Changing a nanobody against the pilin ComGD

ComGD is a minor pilin of the competence type IV pilus of Staphylococcus aureus. The site considered here consists mostly of strands and loops, and the binder is a nanobody of 116 residues.

Target sequence: MSIFLLLTMTSKGLSNLRVIDDEANIISFITELNYIKSQAIANQGYINVRFYENSDTIKVIENNKIRFLKLKVGKIINVAKVDIIAFDKKGNINKFGSITIDNNNSIYRIIFHIEKGRIRYEKL

Starting nanobody: QVQLQESGGGLVQAGGSLRLSCVASGRTVSFKRTVWFRQAPGKERKFVAAITGGKTEYAESVKGRFTISRDNAKNTVHLQMNSLKPEDTAVYYCHSAFEGSDGTYWGKGTQVTVSS

Backbone model:
Amino acid sequence: MSIFLLLTMTSKGLSNLRVIDDEANIISFITELNYIKSQAIANQGYINVRFYENSDTIKVIENNKIRFLKLKVGKIINVAKVDIIAFDKKGNINKFGSITIDNNNSIYRIIFHIEKGRIRYEKL
Amino acid sequence: QVQLQESGGGLVQAGGSLRLSCVASGRTVSFKRTVWFRQAPGKERKFVAAITGGKTEYAESVKGRFTISRDNAKNTVHLQMNSLKPEDTAVYYCHSAFEGSDGTYWGKGTQVTVSS
Repeated sequence: MSIFLLLTMTSKGLSNLRVIDDEANIISFITELNYIKSQAIANQGYINVRFYENSDTIKVIENNKIRFLKLKVGKIINVAKVDIIAFDKKGNINKFGSITIDNNNSIYRIIFHIEKGRIRYEKL
Repeated sequence: QVQLQESGGGLVQAGGSLRLSCVASGRTVSFKRTVWFRQAPGKERKFVAAITGGKTEYAESVKGRFTISRDNAKNTVHLQMNSLKPEDTAVYYCHSAFEGSDGTYWGKGTQVTVSS
């Protein structure tokens, strides 16, 4: 039933689906960052996250282990003064600041707060 | 079909100004988001400035010197570049998405050369 309804959607309906996907990808990325915060708390240790301008790749450093996350869509276009953040064992982030993501259709700002490592976003 | 054309590049002395334009032609369209990138020889393409829904964003290296603006009546996005430095030397590209359109579009680029 839902597949049939999707196939009959208009061009405007398809554009609306693309908008929903854009925001869902941002929320998914924030969910990944919140998971890293939970890992820092659970493991009682710092986890560093490095952002790169003009890249879809994020580097995660925990102890001596390195892993990478990738944005599903788009690239980070501005890291301002937060090219690296650290989650501490209490879940705080070491700096306030933002990064900006361009997914080719829309631009989002991801905002990091120090207290409780709160992460928010806004669509520009 | 929409096409983007940059103009306004050239040679200028350090401290000077240039105004780049990115003009959309073809079908009648409204800009959704436009991003200026620049690419210096042998370097990766880098973000310069963006405009979307009347909000703007700037790379730290150009903040306070460059201003992005939109003229919807002329289907044009401008990049006003003041206090130019040799480090601003690059090919400048605009990249736009449009309301009600699926794709994105790149201009062919315009050379900016800032001499000391």

All structures and binding effects here are computed, not measured in a laboratory. Numbering runs sequentially along each chain, with no antibody scheme. Each variant makes changes to the template, the best nanobody so far.

The first variant combines T52Y and K55I in the binding loop CDR2. Both original residues rest against target L124, and T52 also meets target I107. Following these changes, predicted binding is greatly reduced, and no reliable pose emerges. Tyrosine may be too bulky here, though either change could be responsible.

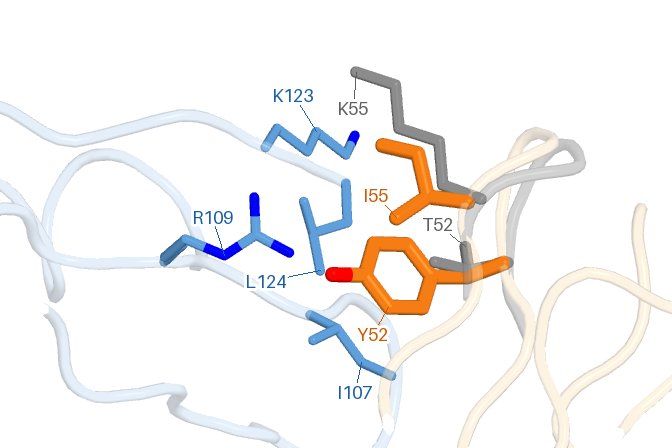
T52Y and K55I laid onto the template's pose, with old side chains gray, new ones orange, and target I107, R109, K123 and L124 blue. Each close-up shows one of several predicted models, with close polar atoms joined by dashes; only those that persist from model to model count as bonds in the text.

Next come R33K in CDR1 and E57D in CDR2. R33 forms a salt bridge with target D102 and touches target N104, N105 and I107. E57 pairs with target R109 and hydrogen-bonds to target N78 and T100. Relative to the template, the changes strengthen the modelled association, and both are kept. Those salt bridges and hydrogen bonds survive, while binder K55 gains bonds to target E122 and the K123 backbone. The shorter aspartate may draw CDR2 closer, but its effect is not isolated.

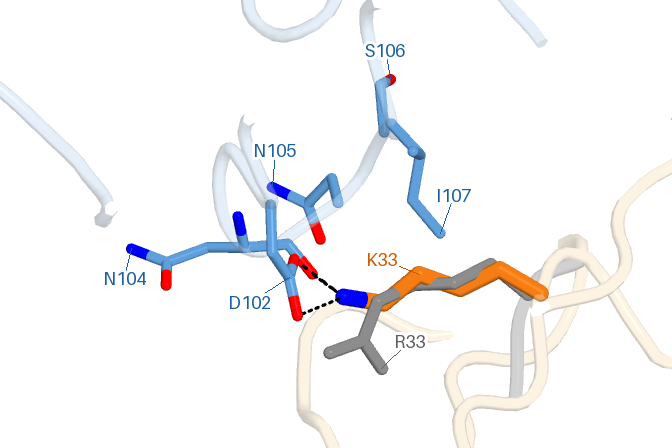
R33K beside target D102, N104 and I107.

Consider A97R in CDR3, where alanine only grazes target N104. It worsens predicted binding sharply. Arginine hydrogen-bonds to target N105, but CDR2 loses contacts, including the salt bridge to target E122. Accommodating the long side chain may shift the whole nanobody.

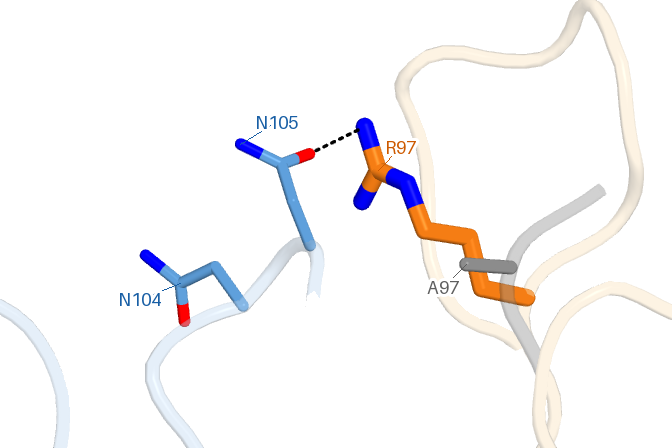
A97R near target N104 and N105.

V35, in CDR1, lightly touches target I77, D102 and I107. Here's what V35I does: it lowers predicted affinity steeply. With no dependable pose to inspect, one can only suspect that the extra methyl group lacks room.

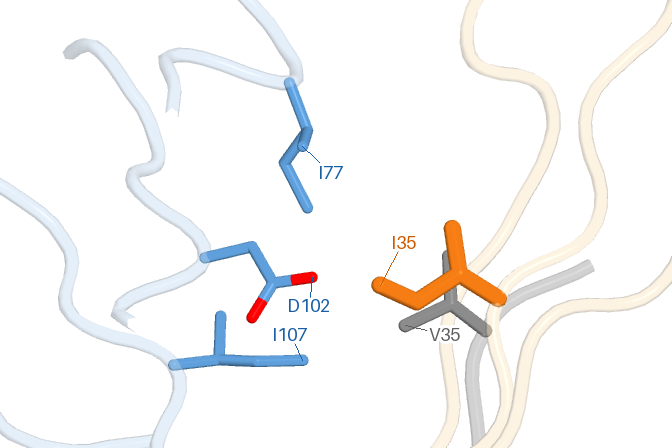
V35I with target I77, D102 and I107.

T52A trims a threonine that touches target I107 and L124 and now hydrogen-bonds to the L124 backbone. Following this change, computed binding is enhanced, and A52 joins the template. Alanine retains only the packing against L124, so the contacts do not explain the gain. Perhaps a small residue lets the loop settle more comfortably.

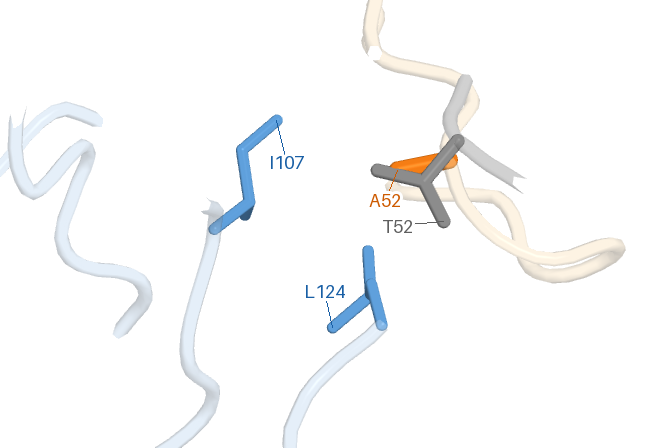
T52A beside target I107 and L124.

D102S alters the nanobody's own D102, a CDR3 residue paired with target R18. Relative to the template, the predicted association is about the same, and the change is not kept. Serine makes no lasting contact, suggesting that this salt bridge contributes little.

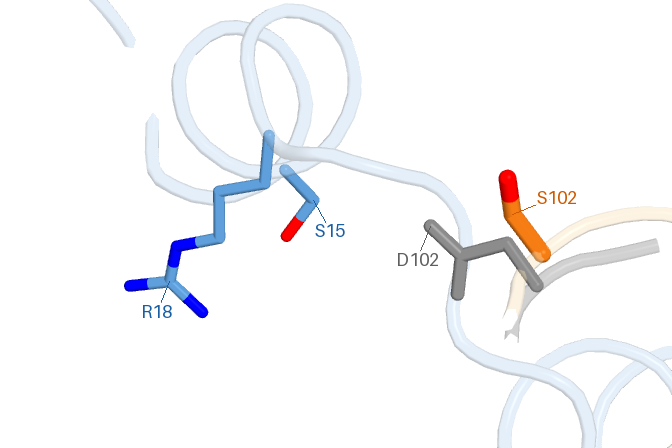
Binder D102S near target S15 and R18.

Consider K55R with D57L. K55 pairs with target E122, while D57 bonds to target N78, T100 and R109. Together the changes worsen modelled binding. Leucine merely rests on T100, and the new arginine keeps the E122 bridge but sits near the similarly charged R109. Lost polar bonds and repulsion could both contribute.

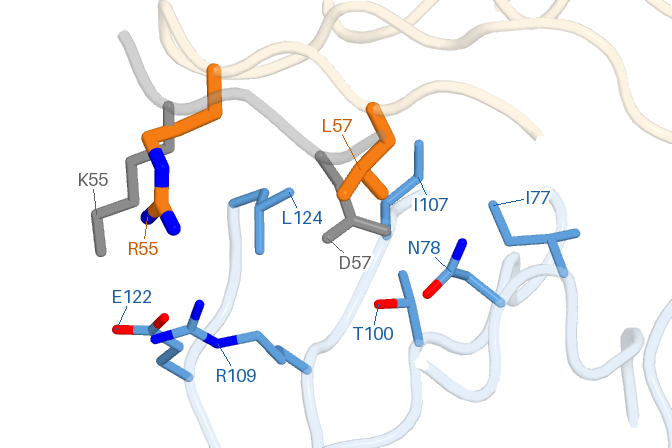
D57L and K55R among target N78, T100, R109 and E122.

G103, in CDR3, has no persistent contact with the target. Here's what G103D does: it leaves predicted affinity essentially unchanged, and glycine stays. The aspartate finds no steady partner either, which probably explains the indifference.

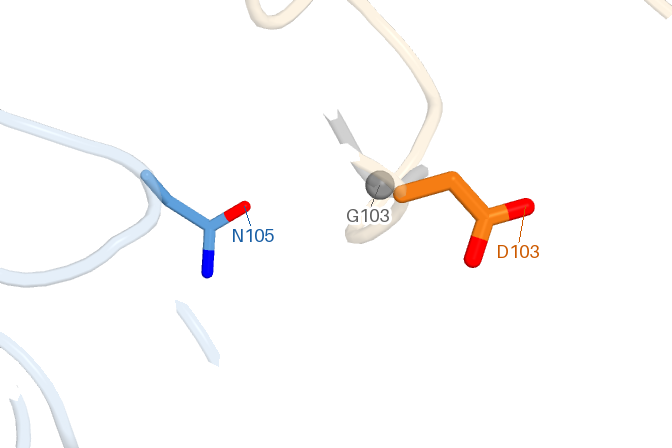
G103D shown with target N105.

K33R restores arginine where lysine contacts target D102, I107 and the N104 backbone. Following this change, predicted binding is enhanced, making this the new template. Arginine keeps the salt bridge, hydrogen-bonds to N104 and lies against all three residues, while binder K32 gains a hydrogen bond to target N105. Its broad, flat tip seems to fit this patch better. That also points to E57D as the likely source of the earlier paired gain.

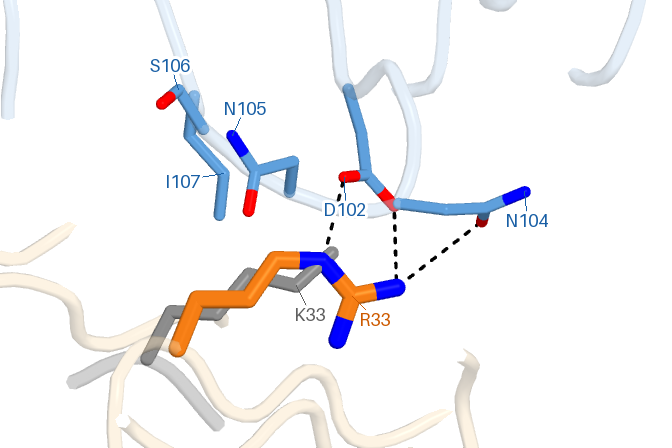
K33R beside target D102, N104, N105 and I107.

R33H replaces that arginine, and A59N accompanies it at a CDR2 position that skims target N78. Relative to the template, the pair weakens the computed association. Histidine lies against target N105, S106 and I107 without bridging to target D102, and N59 remains marginal. The missing charge pair is a plausible cause, since histidine is shorter and usually neutral.

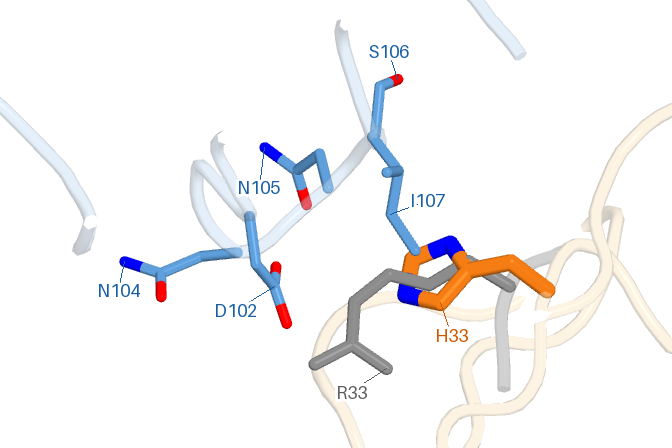
R33H with target D102, N105, S106 and I107.

Consider R33Y with K55R, which replace the partners of target D102 and E122 respectively. The combination worsens predicted binding. R55 reproduces the lysine's contacts, so suspicion falls on tyrosine, which hydrogen-bonds to target D102 but cannot complement its charge.

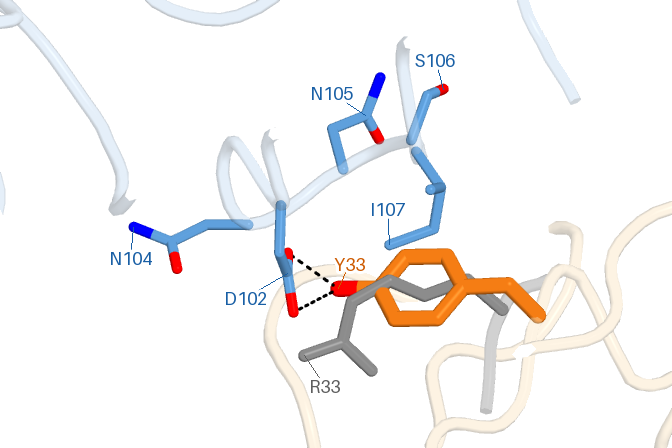
R33Y beside target D102, N105, S106 and I107.

A52 touches target L124, and D57 links target N78, T100 and R109. Here's what A52T and D57Y do together: they lower expected affinity drastically, leaving no trustworthy pose. Earlier templates accommodated threonine, so the large ring at 57 is the likelier problem.

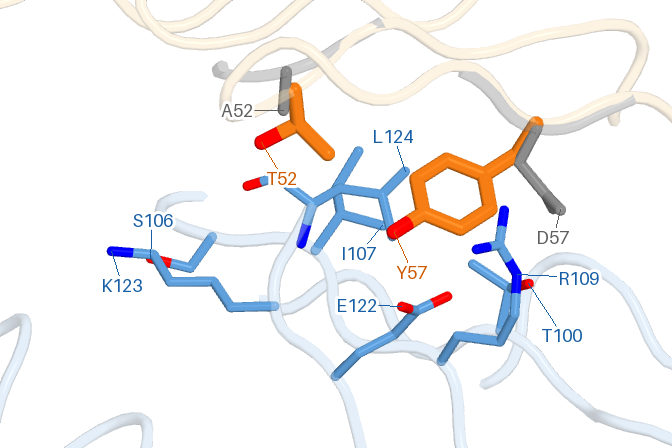
D57Y and A52T laid onto the template's pose, near target T100, R109 and L124.

A50V enlarges a CDR2 residue that just reaches target I107. Following this change, modelled binding is reduced. Valine and binder A52 both now press against I107, but binder D57 loses its packing with target T100. Added bulk may disturb a more valuable contact nearby.

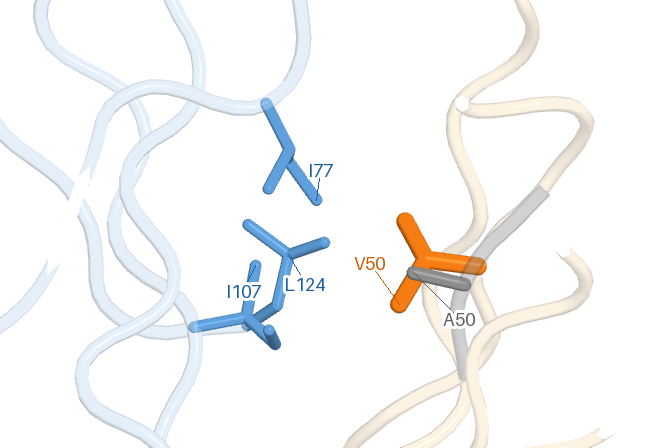
A50V with target I77, I107 and L124.

D57I alone replaces the aspartate bonded to target N78, T100 and R109. Relative to the template, it greatly weakens the predicted association. Isoleucine touches target T100, R109 and L124, but its side chain makes no polar bonds. Binder K55 also loses its salt bridge, and binder T56 and Y58 lose their backbone hydrogen bonds. The aspartate appears to anchor this whole stretch.

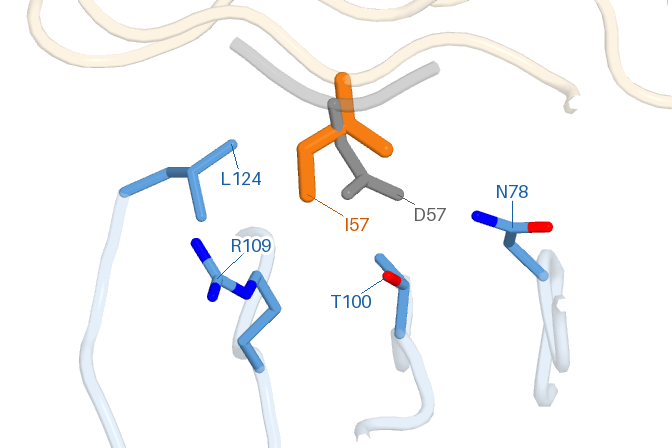
D57I among target N78, T100, R109 and L124.

Consider R33Y with Y58R. R33 pairs with target D102, and Y58, in CDR2, bonds to target N78 through its backbone. This variant worsens computed binding. The backbone bond persists with arginine, whereas Y33 again offers a hydrogen bond in place of a salt bridge, the more likely cost.

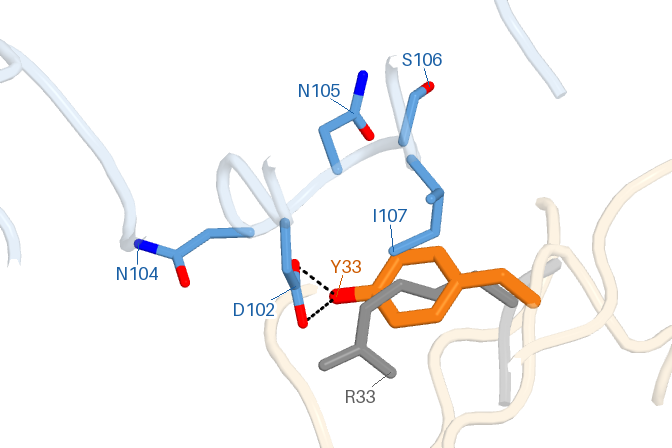
R33Y near target D102, N104 and I107.

Binder D102 sits opposite the positive charge of target R18. Here's what D102R does: it keeps predicted affinity roughly level, and the template stands. Arginine finds no stable contact, further evidence that this bridge is dispensable.

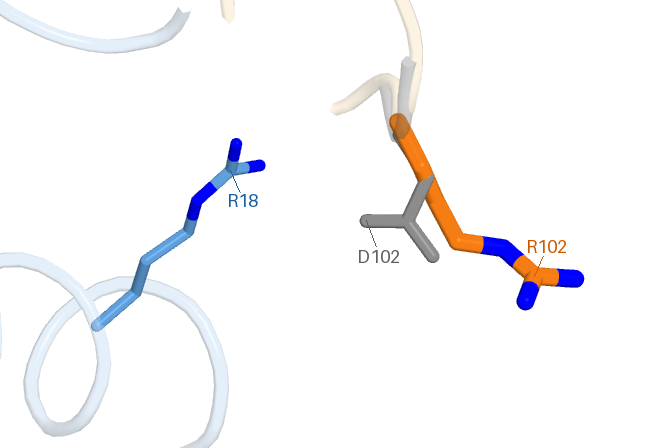
Binder D102R with target R18.

D57H and D102E change the binder's partners for target R109 and R18 respectively. Following these changes, predicted binding is greatly reduced. Glutamate preserves the R18 bridge. Histidine keeps a hydrogen bond to target T100 but loses the one to target N78 and the R109 bridge, and binder K55 no longer pairs with target E122. Losing the acid at 57 probably dominates.

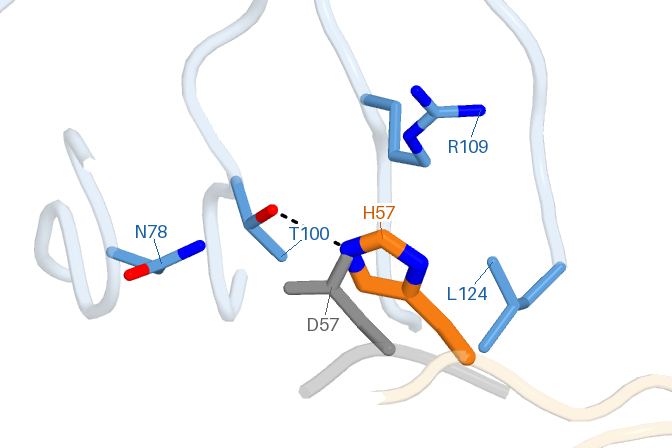
D57H among target N78, T100, R109 and L124.

R33N puts a short, neutral amide where arginine contacts target D102, N104 and I107. Relative to the template, it weakens the modelled association. Asparagine touches I107 and bonds to the backbone of target N105, which apparently cannot make up for the lost salt bridge.

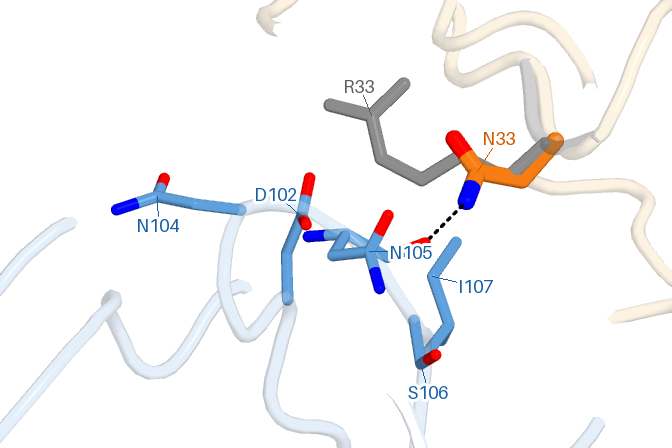
R33N beside target D102, N105 and I107.

The best design overall carries T52A and E57D, with position 33 back at its original arginine. It is predicted to bind far better than the starting nanobody, and its modelled pose is confident.

Final sequence: QVQLQESGGGLVQAGGSLRLSCVASGRTVSFKRTVWFRQAPGKERKFVAAIAGGKTDYAESVKGRFTISRDNAKNTVHLQMNSLKPEDTAVYYCHSAFEGSDGTYWGKGTQVTVSS

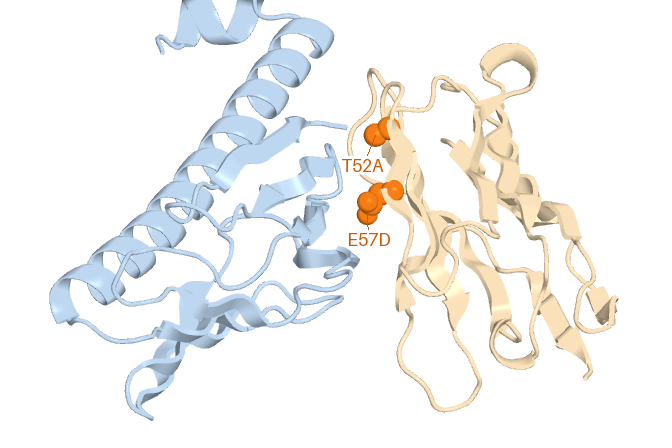
The final complex, with the target pale blue, the binder pale orange, and the side chains changed by T52A and E57D as orange spheres.

Against ComGD, the predictions favor an interface carried by CDR2 and CDR1. Binder position 57 wants an acid, apparently best as aspartate, to engage target N78, T100 and R109. Position 33 wants arginine, which combines a charge for target D102 with packing on target N104 and I107. Lysine at 55 supports these by pairing with target E122, though it is never changed alone, and the backbones of binder 56 and 58 add hydrogen bonds.

Around those anchors, the predictions favor compact side chains: alanine at binder 50, 52 and 97, and valine at 35. Binder 102 and 103 tolerate the changes tried but offer no gain. The things to avoid are removing the charge at 33 or 57 and adding bulk at the compact positions, even when the larger residue makes a new contact.